The target is an S-adenosylmethionine decarboxylase family protein from Haloarcula, possibly a single domain of it.

Target sequence: MRESEVRVCDVFGVPPAVLRERDGLMSRLTDACEDAGLTILDEVHHDFESGGEGFTSVLLLVESHLAVHTWPEEEYVALTLDTSWQRDLTAELVDEMLAEIPHDSVTVETVTRQPKR

Starting antibody Fv, with each chain numbered sequentially: VH: EVQLVESGGGLVQPGGSLRLSCAASGFDPNYNRVHWVRQAPGKGLEWVASINLNTGTTYYADSVKGRFTISADTSKNTAYLQMNSLRAEDTAVYYCARRARGGFFQYWGQGTLVTVSS VL: DIQMTQSPSSLSASVGDRVTITCRASQSIYNYLAWYQQKPGKAPKLLIYSASTLQSGVPSRFSGSRSGTDFTLTISSLQPEDFATYYCQQKFGVSFTFGQGTKVEIK

This is the structural model for those sequences.
């Protein structure tokens, strides 16, 4: 078993209209996951009616997940991508997701897991 | 080899129902979204509905919401479009389409004709 | 649903002509737009995606551009096989709406 990575992405300067169109954004992000070679098993979504009308979405991937939290009033998206055992796909997926989200800047932090016994 | 095959078209009276099928083969299993697009005779293309075959997530055009239901049988890699309360304006060739890399429709079936007439 | 307004609805042109077709979105759709070609009795064929990226196997005489919510398909030198109907399509929203089409006919 090799290292796996969790990418924590903070995406800034995202137009509020992009972040209020949950179905459009998540459809593009599911496409990005498929283009990067990941298999999507299920989706869960929750829309918030207050606080700028953002949403939370989680994509269940084979042995991994993508979590998406939006704050339209802050022009901000938090992405958490766990690509367990598929580390080569992580950088490609981050690039493909960012291509589907208009933005000014992004920061990416990487947390490494080593599940050795 | 990539193939999409629509079936189930035919003649139906207004207010009637019809179920279309879109069977797919030869696709990368990671490209699981199926779309229905229709084209009335002599008119333009109109997107109708989509489903992700793995997650079951569906979307509908406003023109068909409440009347059409898209569903899937993932064991058969097949999507279905159940069309109820049919109207004359639903007369069209119905295509199924699937995306390639980049998210736009590269793969189309041959189409199946639905005629809604008294 | 996002409305896509295509113009002109039809045009007549000769082989060798430069042809320009426009599509305007009812709101910003960024670069999430494709162009399709359709010949009678056939399913549409993808030409351009992401507003300006040429699909593999499509001749370089086709090009796409964007200015705000206005999108343009250009055929630099029209060929006999290019007489067809052309559609734009957006994928910014989930509804994937098409323009109403532009028919290019032989003069």
């Amino acid at each position: 078993m090799r290292e796996s990575e969790v990418r924590v992405c903070d995406v800034f300067g995202v137009p509020p209209a992009v972040l209020r169109e949950r179905d459009g954004l998540m459809s593009r992000l599911t496409d990005a996951c498929e283009d990067a070679g990941l298999t999507i098993l299920d989706e869960v979504h929750h829309d918030f009616e207050s606080g700028g009308e953002g949403f939370t979405s989680v994509l269940l991937l084979v042995e991994s997940h993508l979590a998406v939290h939006t704050w339209p009033e802050e022009e901000y998206v938090a992405l958490t991508l766990d690509t367990s055992w598929q580390r080569d796909l992580t950088a490609e997926l981050v690039d493909e997701m960012l291509a589907e989200i208009p933005h000014d800047s992004v920061t990416v932090e990487t947390v490494t897991r080593q599940p050795k016994r | 080899e990539v193939q999409l095959v629509e079936s189930g078209g035919g003649l139906v009276q207004p207010g009637g129902s019809l179920r279309l099928s879109c069977a797919a083969s030869g696709f990368d299993p990671n490209y699981n979204r199926v779309h229905w697009v229709r084209q009335a005779p002599g008119k333009g293309l109109e997107w109708v509905a989509s489903i992700n075959l793995n997650t079951g997530t569906t979307y509908y055009a406003d023109s068909v919401k409440g009347r059409f239901t898209i569903s899937a049988d993932t064991s058969k890699n097949t999507a279905y479009l159940q069309m109820n309360s049919l109207r004359a304006e639903d007369t069209a060739v119905y295509y199924c389409a699937r995306r390639a890399r980049g998210g736009f429709f590269q793969y189309w079936g041959q189409g199946t004709l639905v005629t809604v007439s008294s | 649903d996002i409305q896509m307004t295509q113009s002109p609805s039809s045009l007549s042109a000769s082989v060798g002509d430069r042809v320009t077709i426009t599509c305007r979105a009812s709101q910003s759709i960024y670069n999430y737009l494709a162009w399709y070609q359709q010949k009678p009795g056939k399913a549409p064929k993808l030409l351009i995606y992401s507003a300006s990226t040429l699909q593999s196997g499509v001749p370089s005489r086709f090009s796409g551009s964007r200015s705000g919510t206005d999108f343009t398909l250009t055929i630099s030198s029209l060929q006999p096989e290019d007489f067809a109907t052309y559609y734009c399509q957006q994928k910014f929203g989930v509804s994937f709406t098409f323009g109403q089409g532009t028919k290019v006919e032989i003069k």

All structures and binding effects here are computed, and however plausible, none has been measured.

Problem. What follows from heavy-chain N30→D and T57→V with light-chain Y30→I? N30 hydrogen-bonds to target T39 and the G37 backbone, T57 grazes target E43, and Y30 rests against target P15, V18 and P102.

Solution. The mutant is a poorer predicted binder, so the starting design remains the current lead. V57 leans on target E43, but D30 loses the hydrogen bonds and I30 retains only target P102. Aspartate lacks asparagine's amide donor and isoleucine covers less surface than tyrosine, so either could be responsible.

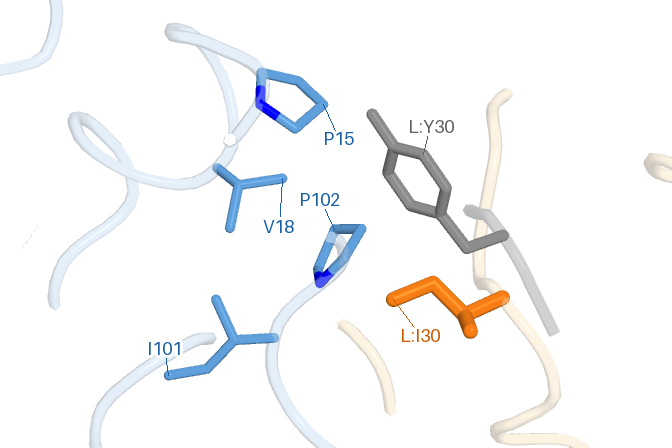
Light-chain Y30→I beside target P15, V18 and P102, with the old side chain gray, the new one orange and the target's residues blue. These views use one predicted model apiece and draw its polar contacts as dashes; only those that persist from model to model count as bonds in the text.

Problem. How does heavy-chain G103→Y fare alongside light-chain Y30→D? G103, in CDR-H3, has no lasting target contact, while Y30 covers the nonpolar patch around target V18.

Solution. A large loss is predicted, and the antibody cannot be placed reliably on the target. New contacts are therefore unknown. Tyrosine may not fit where glycine sat, and aspartate is probably ill suited to a nonpolar patch.

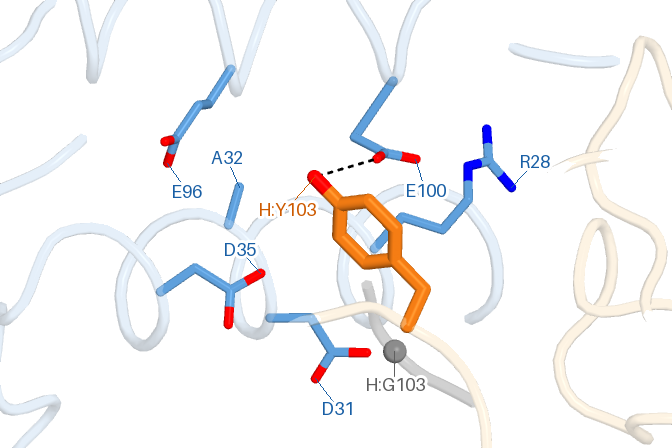
Heavy-chain G103→Y with target R28, D31, D35 and E100.

Problem. What happens with heavy-chain N32→L and N52→S plus light-chain F92→Y? Both asparagines skim target E34. F92 lies against target V18, and its backbone hydrogen-bonds to target R28.

Solution. The modelled interface deteriorates. L32 loses touch with the target, although S52 hydrogen-bonds to target E34 and Y92 adds a bond to target E21. These contacts do not readily explain the loss.

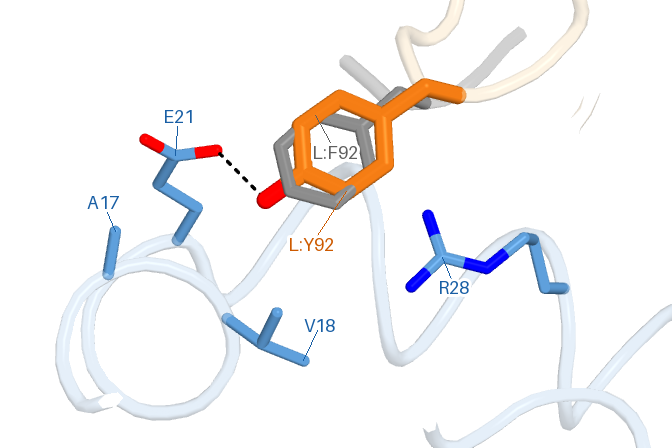
Light-chain F92→Y with target V18, E21 and R28.

Problem. What if light-chain F92→Y comes instead with light-chain G93→W and heavy-chain T57→S? F92 contacts target V18 and R28, while G93 and T57 only brush target G24 and E43, respectively.

Solution. Predicted binding is essentially unchanged, and the starting design stays. Y92 again bonds to target E21, W93 spreads over target E21, D23 and G24, and S57 remains marginal. This part of CDR-L3 seems to accept larger rings without a clear reward.

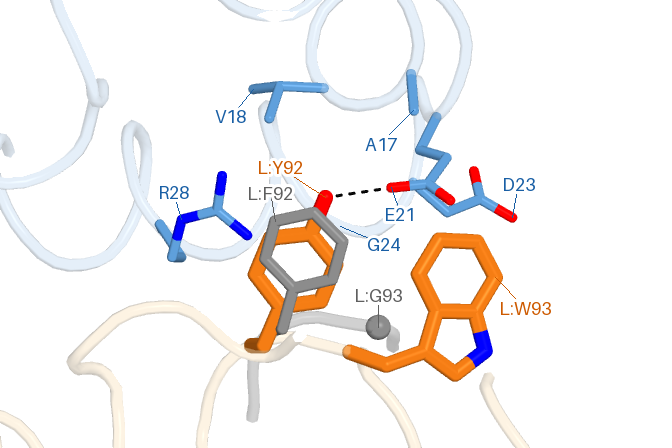
Light-chain F92→Y and G93→W with target V18, E21, D23, G24 and R28.

Problem. What do heavy-chain Y31→N and R33→K do in CDR-H1? Y31 presses against target E34, and R33 only skirts the target helix at S27, T30 and D31.

Solution. The pair is predicted to boost binding and becomes the current lead. K33 forms a salt bridge with target D31 and hydrogen-bonds to target T30 and the S27 backbone. N31 scarcely reaches target E34, which now bonds to the heavy-chain N32 backbone. Lysine's compact tip may fit this helix better than arginine's broad one, though neither mutation is tested alone.

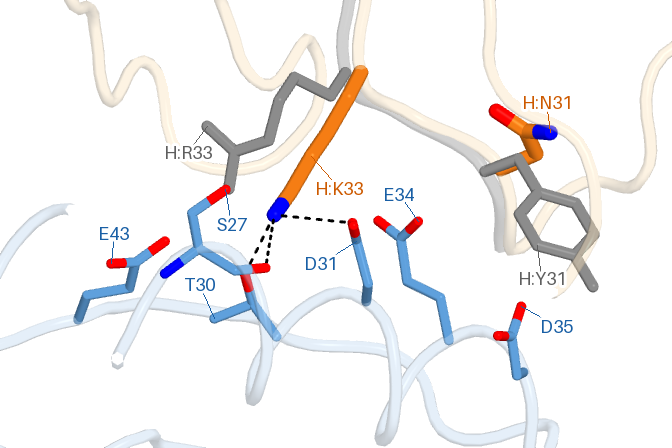
Heavy-chain R33→K and Y31→N with target S27, T30, D31 and E34.

Problem. What is the effect of heavy-chain K33→E, R99→K and R101→K? K33 pairs with target D31. In CDR-H3, R99 forms salt bridges with target D31, E34 and D35, and R101 with target E92 and E96.

Solution. The mutant is expected to reduce affinity sharply and is discarded. E33 puts negative charge near target D31 and E34. K99 bridges only to target D31, and K101 still touches target D35 but loses its salt bridges. Repulsion probably contributes, and lysine seems less able than arginine to engage several carboxylates at once.

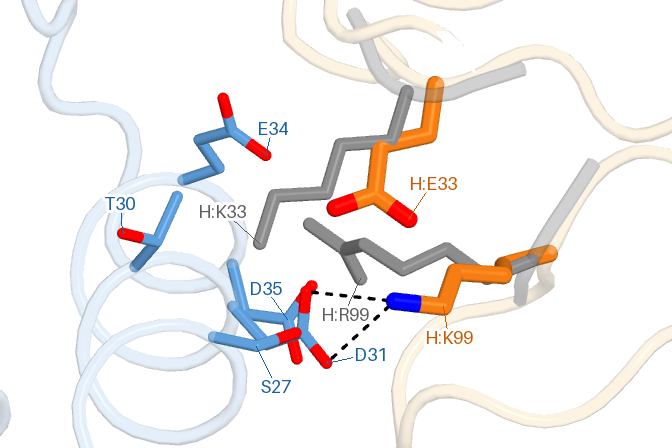
Heavy-chain R99→K and K33→E with target S27, T30, D31, E34 and D35.

Problem. How does the current lead respond to heavy-chain N54→T and R101→G? N54, in CDR-H2, hydrogen-bonds to the backbone of target I40, and R101 contacts target D35, E92 and E96.

Solution. The result is a predicted loss. T54 preserves its hydrogen bond, whereas G101 only grazes target D35, and light-chain K91 also loses its salt bridge to target E100. Removing arginine from this acidic pocket is the likelier cause.

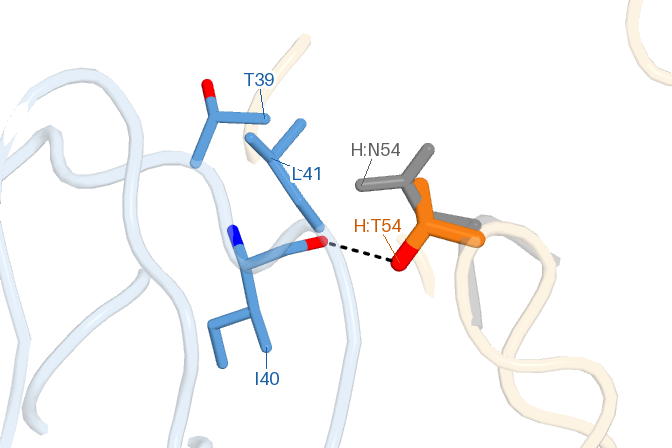
Heavy-chain N54→T with target T39, I40 and L41.

Problem. What comes of heavy-chain N52→R with light-chain Y32→F and K91→R? N52 lies just within reach of target E34 and E43. Y32 sits against target R28, E100 and P102 and hydrogen-bonds to the A99 and E100 backbone, while K91 pairs with target E100.

Solution. The modelled interface improves, making this mutant the current lead. R52 forms salt bridges with target D31 and E34, and R91 spans target D31 and E100. F32 keeps the packing without the hydrogen bonds. Wider pairing with the acidic helices plausibly drives the gain, but the mutations' shares cannot be separated.

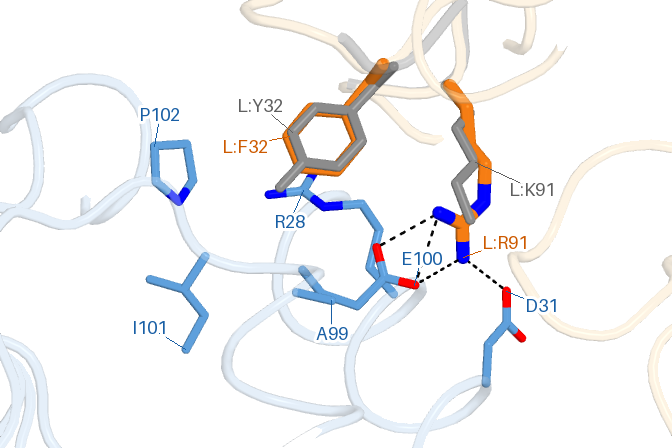
Light-chain Y32→F and K91→R with target R28, D31, A99, E100 and P102.

Problem. Where do heavy-chain T55→K and light-chain G93→T take the design? T55 now rests on target I40, and G93 has only a glancing contact with target G24.

Solution. They are expected to enhance affinity, and both join the current lead. T93 settles against target E21, and heavy-chain R52 trades its hydrogen bond to target T30 for one to the I40 backbone. K55 merely brushes target L41 and D42, though its charge may suit that acidic strand. The contacts explain this gain only partly.

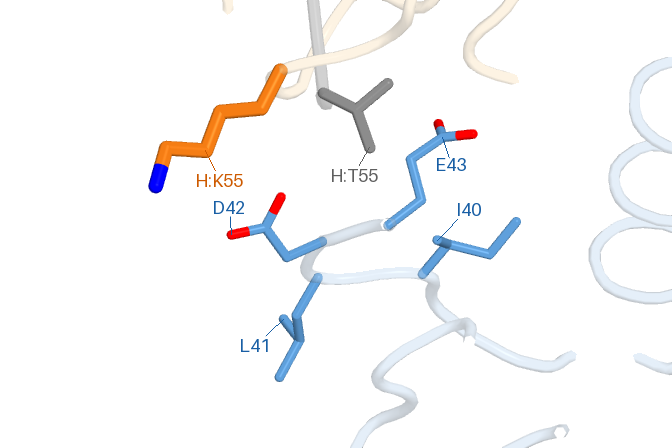
Heavy-chain T55→K with target I40, L41, D42 and E43.

Problem. What results from restoring the original residues through heavy-chain K33→R and light-chain F32→Y and R91→K? K33 engages target S27, T30 and D31, F32 lies against target R28, E100 and P102, and R91 bridges target D31 and E100.

Solution. The reversal is predicted to diminish binding and is dropped. R33 retains target T30 and D31 but loses the S27 bond. Y32 regains a bond to the target E100 backbone, while K91 makes no salt bridge. Equal charge apparently does not make lysine and arginine interchangeable.

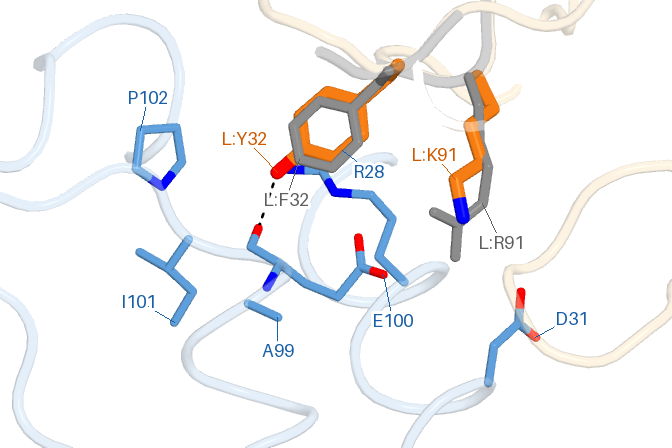
Light-chain F32→Y and R91→K with target R28, D31, E100 and P102.

Problem. How do heavy-chain N30→L and light-chain Y30→W and V94→Y compare with the current lead? N30 hydrogen-bonds to target G37 and T39, Y30 covers target P15, V18 and P102, and V94 meets target D23.

Solution. This is a poorer predicted binder. W30 and Y94 keep the same partners, but L30 cannot make the side-chain hydrogen bonds, and the heavy-chain N32 bond to target E34 disappears. As with N30→D, losing the amide is a plausible cause.

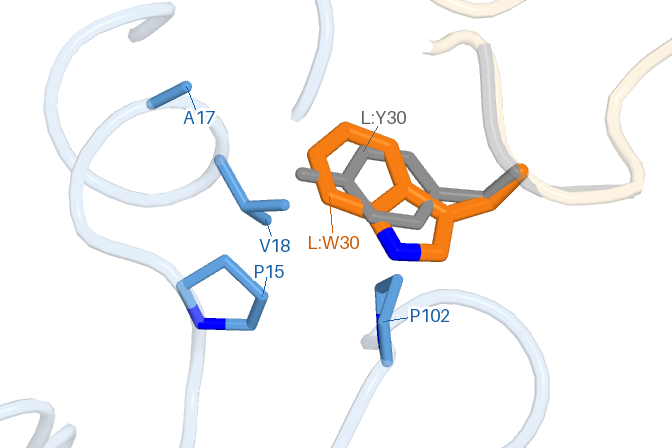
Light-chain Y30→W with target P15, V18 and P102.

Problem. What happens under heavy-chain G56→Y with light-chain R91→D and T93→L? G56 skims target E43, R91 pairs with target D31 and E100, and T93 touches target E21.

Solution. Predicted binding falls steeply, and no trustworthy arrangement of the complex emerges. Aspartate would probably repel the carboxylates that R91 attracts, although the added bulk of Y56 or L93 could also contribute.

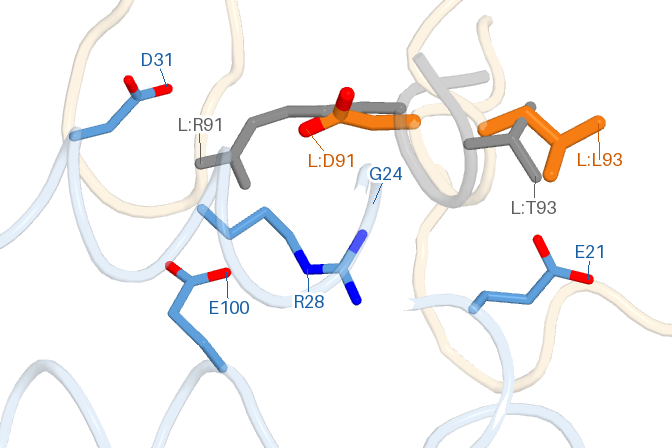
Light-chain R91→D and T93→L with target E21, R28, D31 and E100.

Problem. What do heavy-chain Y59→E and G103→V bring? Y59 leans on target D23, and G103 lightly touches target D31.

Solution. The modelled interface deteriorates, so neither is kept. Both new residues lack lasting target contacts, and the hydrogen bonds of heavy-chain N32 and K33 are disturbed. Glutamate may be repelled by target D23, and valine, like tyrosine earlier, may distort CDR-H3.

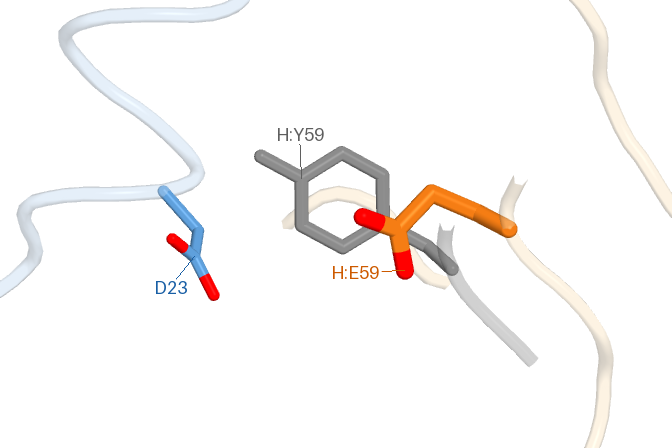
Heavy-chain Y59→E with target D23.

Problem. How does heavy-chain R52→F perform with light-chain F32→Y? R52 now contacts target I40 and pairs with target E43, while F32 rests against target R28, E100 and P102.

Solution. Expected affinity holds about level, and the current lead stands. F52 lies against target S27, Y32 bonds to the target E100 backbone, and heavy-chain K55 gains a salt bridge with target D42. These contacts may offset the lost arginine, which seems replaceable in this setting.

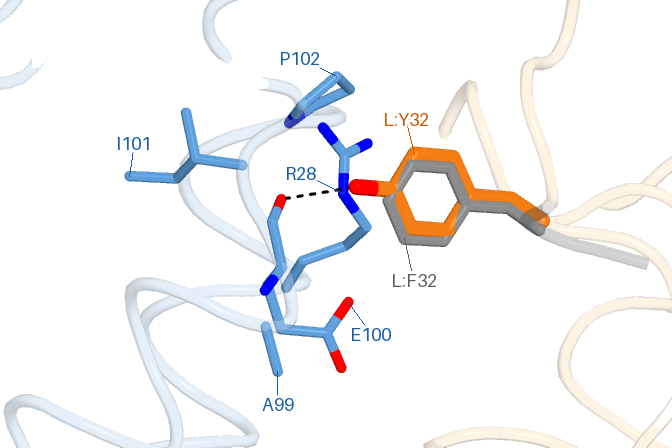
Light-chain F32→Y with target R28, E100 and P102.

The best design overall carries heavy-chain Y31→N, R33→K, N52→R and T55→K with light-chain Y32→F, K91→R and G93→T. It is a far better predicted binder than the start, with a confidently modelled interface.

Final sequence: VH: EVQLVESGGGLVQPGGSLRLSCAASGFDPNNNKVHWVRQAPGKGLEWVASIRLNKGTTYYADSVKGRFTISADTSKNTAYLQMNSLRAEDTAVYYCARRARGGFFQYWGQGTLVTVSS VL: DIQMTQSPSSLSASVGDRVTITCRASQSIYNFLAWYQQKPGKAPKLLIYSASTLQSGVPSRFSGSRSGTDFTLTISSLQPEDFATYYCQQRFTVSFTFGQGTKVEIK

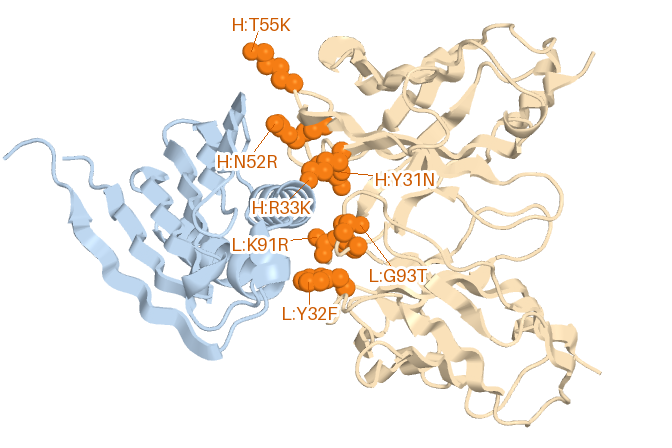
The whole final complex, with the target pale blue, the binder pale orange and side chains that differ from the start as orange spheres.

Although mutations are only tested in combination, the predictions consistently favor positive side chains facing the target's acidic helices. They prefer lysine at heavy-chain 33 for target S27, T30 and D31, and arginine at heavy-chain 99 for target D31, E34 and D35. Arginine also suits heavy-chain 101, facing target E92 and E96, and light-chain 91, between target D31 and E100.

Around that core, they favor asparagine at heavy-chain 30 for the target's G37–T39 loop, and aromatic rings at light-chain 30, 32 and 92 over target P15, V18, R28 and P102. Tyrosine at heavy-chain 59 covers target D23, while heavy-chain 52 appears more flexible. They argue against acidic residues facing the target's carboxylates or its nonpolar patch, against bulk at heavy-chain G103, and against assuming that lysine can stand in for arginine.